# Redesigning a nanobody against a barstar-domain protein

The target was an Actinomycetes protein containing a barstar (barnase inhibitor) domain, and the sequence used may cover just one domain. Its binding site combined strands near the N-terminus, loops bearing charged residues and a largely hydrophobic stretch of helix.

Target sequence: MIRFFDRQFAEEYETYLAVEMRGDGLHARFDDLTLSVWDDETLADFLDGLVADFRGWTGQRTWRINHLTLNAAFQSGGHVSLGWTLQRWLTRADSWQATLTTWIEAGEELAALASDVRAFVTHS

Starting nanobody: QVQLVETGGGLVQPGGSLRLSCTASGFEDGISVMHWVRQAPGKGLEWLSSIRRDGSLTSYADSVKGRFTISRDNAKNTLYLQMNSLQPDDTAVYFCARFELIIGSGPPGYWGQGTQVTVSS

Modelled complex:
């Protein structure tokens, strides 16, 4: 399970939120993730790009900000594997990171996720 | 079991004041960022305000800024909304809420049954 919560709009261009990962034997959390409309690519725009390519792609597509990385790979049978990586420190060798993979159908389910993410993170 | 219970609504004349309360229980990670939202008759949900766990950051919608004040008492697991200078357009059901998005499952919302605020002469 990957959960976004504690969303706050701090400026017209910034969103703060917390991220939690829970899996069998895994529990990781980061409380002060910042999303900006001035990032090179927003998470919402990245997901919309995956939705547009619902017929598939080769290799991984990567979205990355401080503390959170998303790797997306198209799988046979019309599924997308979403590899979510959360890390405490960006450049320290004595940091931790955690990765959890979620599976989603490339059509309606991926489109619903992209829409839900945009609604959750976009100041409107 | 997660529970949010809103109280303090009622009938008030234009220009009046009300203080809403929200008691939260059953959250495993305690009370975190909390929100007030409202739903006017025949309209969708309108976000009003948010407050961090420690009270260090508050935010308000333009429609209520300067009139409404969010606060919290963590010892009582209680969230407050002080509403001043109420107008008929503030008539709505008011909810306290905690928002989250679970990847692959859609966005669950935690809110109570709400409390009715009616502003009428």
């Amino acid at each position: 399970m990957i959960r976004f919560f504690d969303r706050q709009f701090a400026e017209e261009y910034e969103t703060y939120l917390a991220v939690e990962m829970r899996g069998d034997g895994l529990h990781a959390r980061f409380d002060d993730l910042t999303l900006s409309v001035w990032d090179d690519e927003t998470l919402a725009d990245f997901l919309d790009g995956l939705v547009a390519d619902f017929r598939g792609w080769t290799g991984q597509r990567t979205w990355r900000i401080n503390h959170l990385t998303l790797n997306a790979a198209f799988q046979s049978g019309g599924h997308v594997s979403l590899g979510w990586t959360l890390q405490r420190w960006l450049t320290r060798a004595d940091s931790w990171q955690a990765t959890l993979t979620t599976w989603i159908e490339a059509g309606e389910e991926l489109a619903a996720l992209a829409s839900d993410v945009r609604a959750f993170v976009t100041h409107s | 079991q997660v529970q949010l219970v809103e109280t303090g609504g009622g009938l008030v004349q234009p220009g009046g004041s009300l203080r809403l309360s929200c008691t939260a229980s059953g959250f495993e990670d305690g009370i975190s960022v909390m929100h007030w939202v409202r739903q006017a008759p025949g309209k969708g949900l309108e976000w009003l305000s948010s407050i961090r766990r420690d009270g260090s950051l508050t935010s308000y919608a333009d429609s209520v800024k300067g009139r409404f004040t969010i606060s919290r008492d963590n010892a009582k697991n209680t969230l407050y909304l002080q509403m001043n200078s109420l107008q008929p357009d503030d008539t709505a059901v008011y909810f306290c809420a905690r928002f989250e998005l679970i990847i692959g499952s859609g966005p669950p919302g935690y809110w109570g049954q709400g409390t009715q605020v009616t502003v009428s002469s």

All structures and binding outcomes here were computed, and none was measured. Residues are numbered sequentially along each chain, not by an antibody scheme, and belong to the nanobody unless marked as the target's.

In the starting model, CDR3 paired its backbone with a target strand through L101 and I103, whose side chains lay among hydrophobic residues. CDR2 gathered around target Q8, while CDR1 met target D6, R22 and R29.

## P107R

The P107R variant's predicted affinity was higher than the starting nanobody's. Proline at this CDR3 position had only grazed target D116. Arginine formed a salt bridge with it and packed against target D116 and A119, although I102 lost its packing on target R3. Closer engagement of the helix probably helped, and this design became the running best.

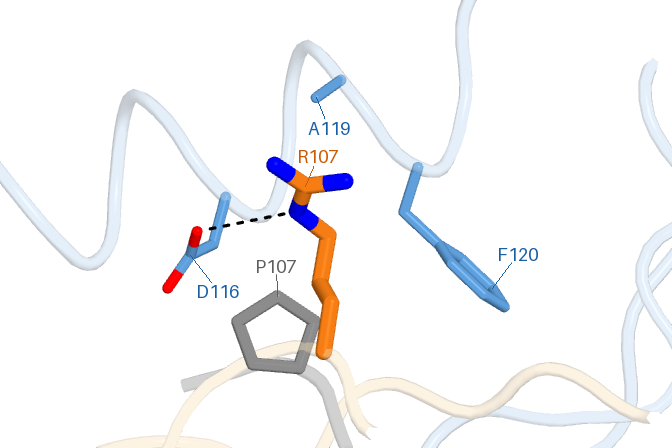
P107R beside target D116, A119 and F120, with the old side chain gray, the new one orange and target residues blue. Here and below, any dashes link polar atoms that lie close in one sampled model; a bond that most other predictions lack is treated as absent in the text.

## E28D + I31F

This variant was predicted to bind about as tightly as the running best. In CDR1, E28 had brushed target R22, and I31 had brushed target D6 and R29. Neither new residue made a steady contact, so little seemed to be at stake. The pair was not kept.

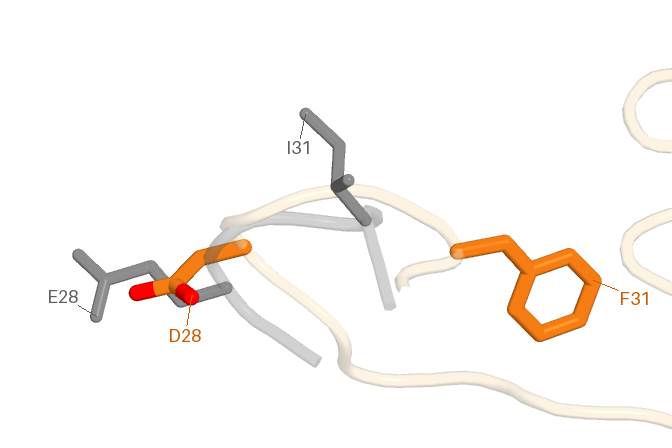
E28D + I31F, with the old binder laid onto the new pose and no target residue close enough to draw.

## G104A

Modelling G104A suggested essentially unchanged binding. Like glycine, alanine at this CDR3 position skimmed target L113. It also just reached target I104, and the binder's I103 gained packing on target F4, but glycine stayed.

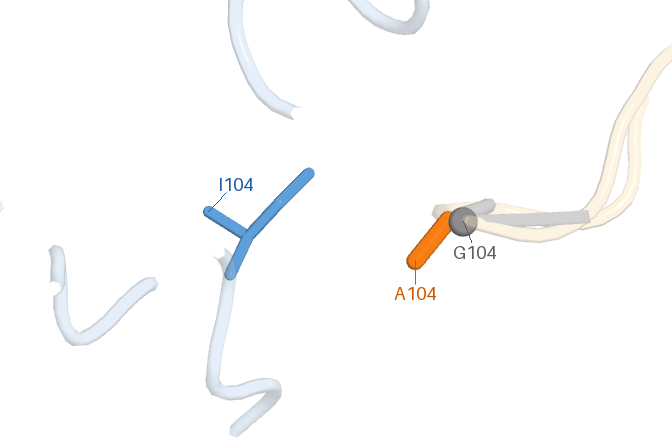
G104A beside target I104.

## I103S

Between I103S and the running best, a large predicted advantage went to the running best. Isoleucine had made a backbone hydrogen bond with target I2 and nestled against target I2, W84 and L113. With serine, the nanobody could not be placed reliably. A small polar side chain probably left this hydrophobic pocket unfilled.

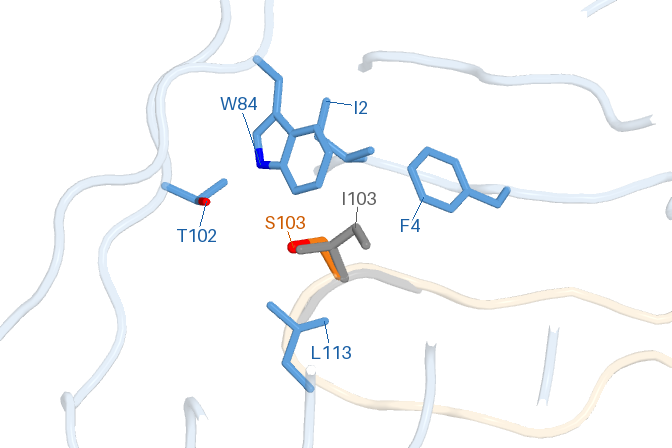
I103S among target I2, F4, W84, T102 and L113.

## R52H + R107N

The computed effect of this pair on binding was roughly neutral. In CDR2, histidine swapped R52's salt bridge to target D32 for a hydrogen bond and added a backbone hydrogen bond to target Q8. N107 gave up the salt bridge to target D116 but still packed against it and bonded to its backbone. Meanwhile, R53 picked up a salt bridge to target D32, perhaps compensating. Neither replacement was kept.

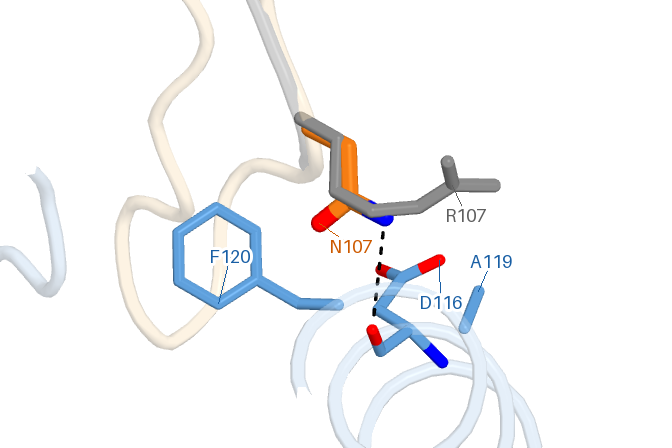
R107N beside target D116, A119 and F120.

## I103F

The prediction was that I103F greatly weakened binding. Isoleucine's contacts with target I2, W84 and L113 gave way to an uncertain binding mode. Hydrophobicity alone was apparently insufficient, and the rigid ring may have been too bulky for the pocket.

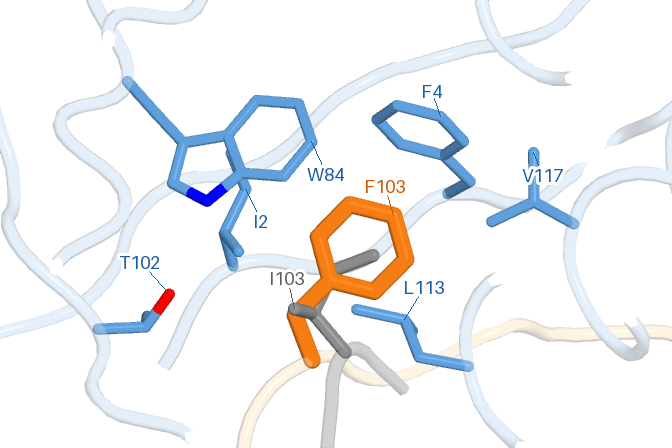
I103F among target I2, F4, W84, T102, L113 and V117.

## L101K

The L101K variant's modelled affinity was far lower than that of the running best. This CDR3 leucine had paired backbones with target F4 and packed against target F4, D116, V117 and F120. Lysine yielded no dependable complex, plausibly because burying a charge in that mostly oily patch is costly.

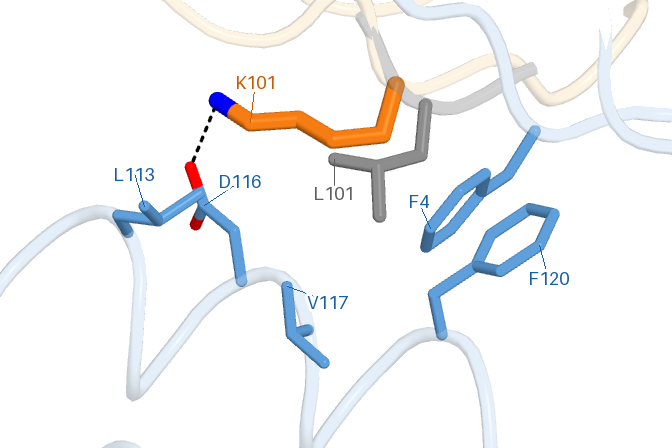
L101K among target F4, L113, D116, V117 and F120.

## S32G + L57R

This variant was predicted to bind far more tightly than the running best. In CDR2, arginine kept leucine's backbone hydrogen bond to target Q8 and its packing on target Q8 and Y16. It lost contact with target A10 but added another hydrogen bond to target Q8. Position 32 in CDR1 only grazed target D6, before and after.

Arginine's long stem and polar tip may have suited this surface, though neither replacement was tested alone. Both were carried forward.

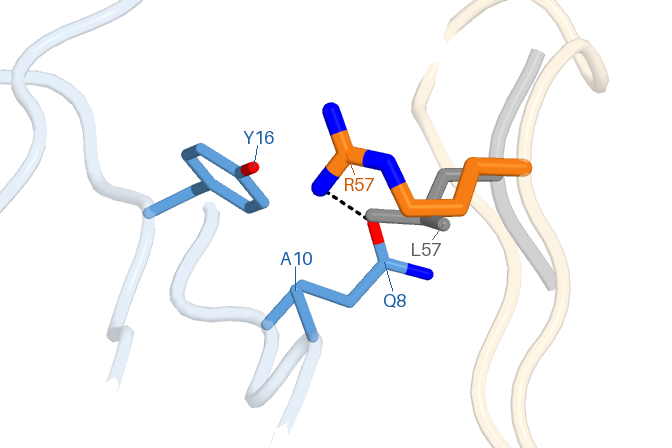
L57R beside target Q8, A10 and Y16.

## R53I + L101D + G106N

Modelling this trio suggested much poorer binding. R53 had formed a salt bridge with target D6, L101 had filled its hydrophobic patch, and G106 had lightly touched target D116. The variant found no convincing pose. Aspartate among hydrophobic residues and near acidic target D116 was a likely culprit, but the other replacements could have contributed.

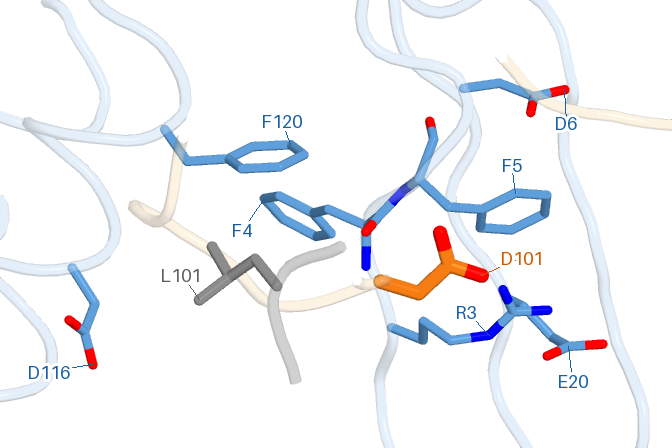
L101D laid onto the earlier design's pose, near target residues including F4, D116 and F120.

## G30P

In predicted binding, the running best had the advantage over G30P. Neither residue at this CDR1 position touched the target steadily, yet R57 lost its extra hydrogen bond and its packing on target Q8. Proline's restricted backbone may have shifted how the loops sat.

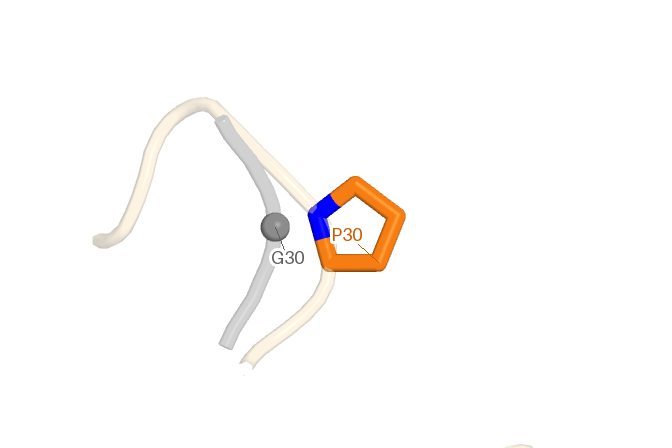
G30P, with no target residue close enough to draw.

## R53W + R57S + G106Y

The computed effect of these replacements was strongly negative. They removed the arginines that had engaged target D6, Q8 and Y16, and put a large ring where glycine had skimmed target D116. No trustworthy pose emerged, so lost contacts could not be separated from added bulk.

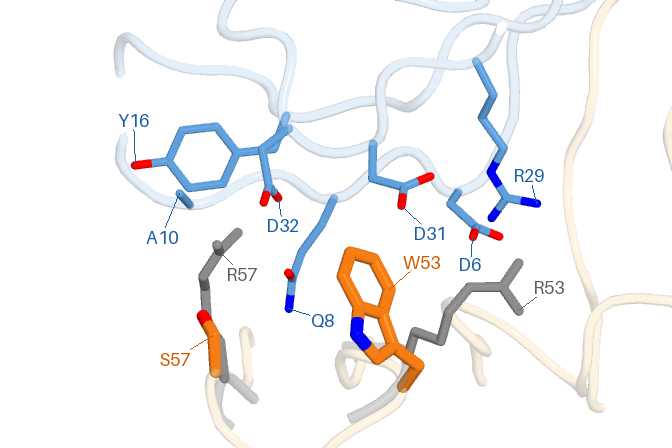
R53W and R57S near target D6, Q8, A10, Y16, R29, D31 and D32.

## I31N + R52N + S105L

This variant's predicted affinity was higher than that of the running best. Positions 31 and 105 had no steady contacts before or after, while N52 surrendered the salt bridge to target D32 and barely reached target Q8. Elsewhere, E28 gained a salt bridge to target R22, D29 lost one to target R3, and R98 no longer sat near that like-charged arginine.

Reduced repulsion may have helped, but these mixed changes gave no clear explanation. All three replacements were kept.

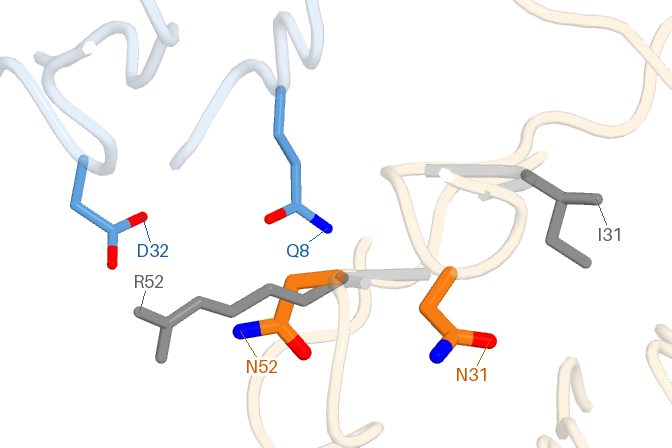
I31N and R52N, shown with target Q8 and D32.

## N52Q + R57D + I103K

This design was expected to bind far less tightly than the running best. N52 had made little contact, but R57 had held target Q8 and Y16, and I103 had occupied the pocket by target W84. The variant could not be positioned with confidence. Reversing the charge at 57 or introducing one at 103 could each have been damaging.

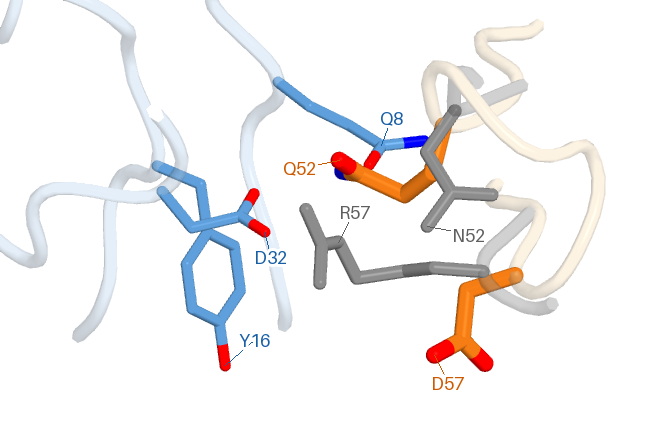
N52Q and R57D laid onto the earlier design's pose, with target Q8, Y16 and D32.

## R107P + P108I

Modelling this pair suggested better binding. Restoring proline removed the salt bridge to target D116 and the packing on target A119 and F120, though P107 still rested against target D116. I108 made no steady contact, while I103 gained packing on target F4.

Moving the proline by one position may have seated CDR3 better, and the salt bridge was evidently dispensable here. Both replacements were carried forward.

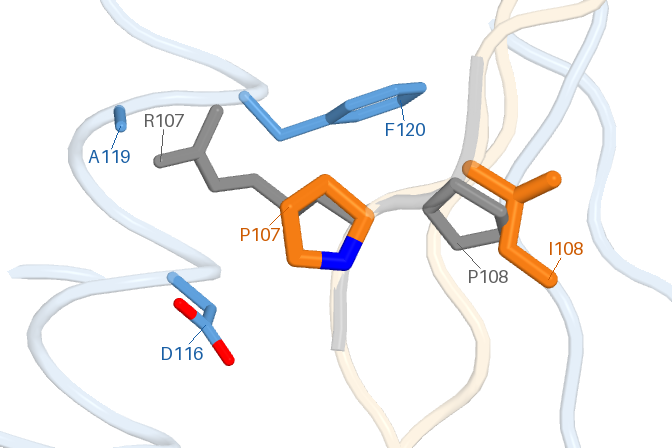
R107P + P108I beside target D116, A119 and F120.

## G30P + G32S + V33A

The predicted advantage went to the running best by a wide margin. P30 made no steady contact, S32 gained a hydrogen bond to target D6, and A33 preserved valine's backbone bond and packing there. However, R98 lost its salt bridge to that aspartate. G30P had already hurt alone, but the contacts did not fully explain so large a drop.

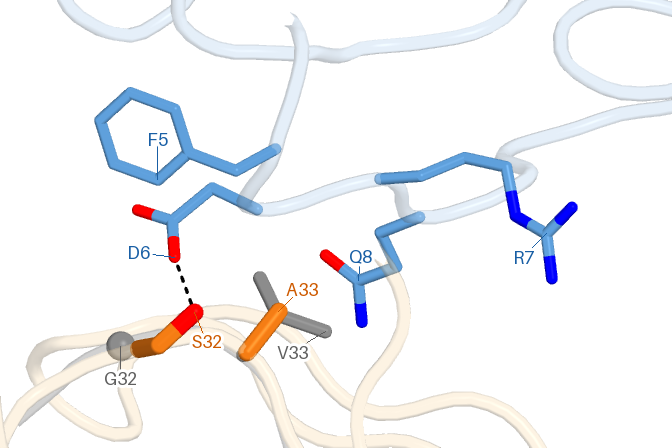
G32S and V33A beside target F5, D6, R7 and Q8.

## L101K on the updated nanobody

The computed effect of L101K was again strongly negative. This time a pose emerged, in which lysine kept the backbone bond to target F4 and formed a salt bridge with target D116. It lost leucine's packing on target F4 and V117, however, and I103 also lost its packing on target F4. The new charge pair apparently could not repay the lost hydrophobic contact.

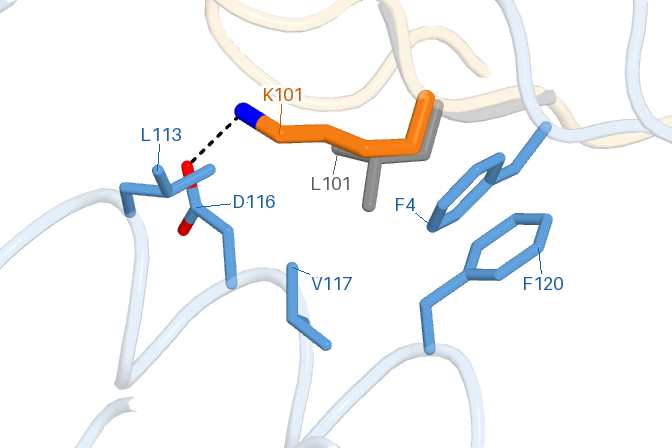
L101K with target F4, L113, D116, V117 and F120.

## What this target wants from a binder

The best design overall carried I31N + S32G + R52N + L57R + S105L + P108I. It was predicted to bind far better than the start, with a confidently modelled interface.

Final sequence: QVQLVETGGGLVQPGGSLRLSCTASGFEDGNGVMHWVRQAPGKGLEWLSSINRDGSRTSYADSVKGRFTISRDNAKNTLYLQMNSLQPDDTAVYFCARFELIIGLGPIGYWGQGTQVTVSS

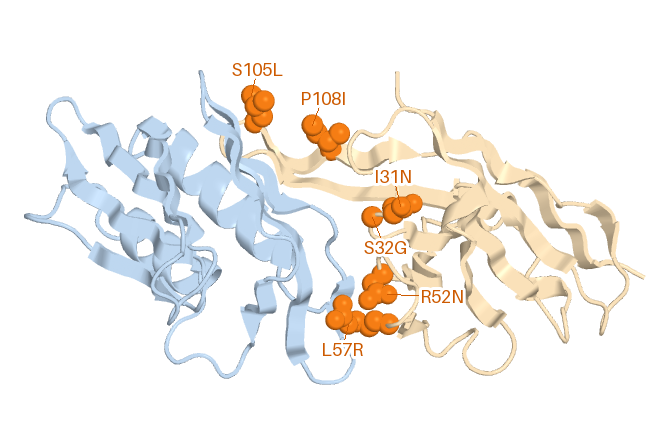
The final complex, with the target pale blue, the binder pale orange and side chains that differ from the start as orange spheres.

The predictions favored a CDR3 that paired backbones with target I2 and F4 and supplied medium-sized aliphatic side chains: leucine at 101 and isoleucine at 103. Around that core they favored polar contacts, with R57 on target Q8 and Y16, R53 and R98 on target D6, and acidic E28, D29 and E100 facing target arginines. R57's gain came together with G32, so the credit remained shared. Salt bridges from positions 52 and 107 appeared optional.

The predictions argued against a charge at 101, a small polar or bulky aromatic residue at 103, and proline at 30. Above all, they favored preserving the hydrophobic fit, even when a new salt bridge was on offer.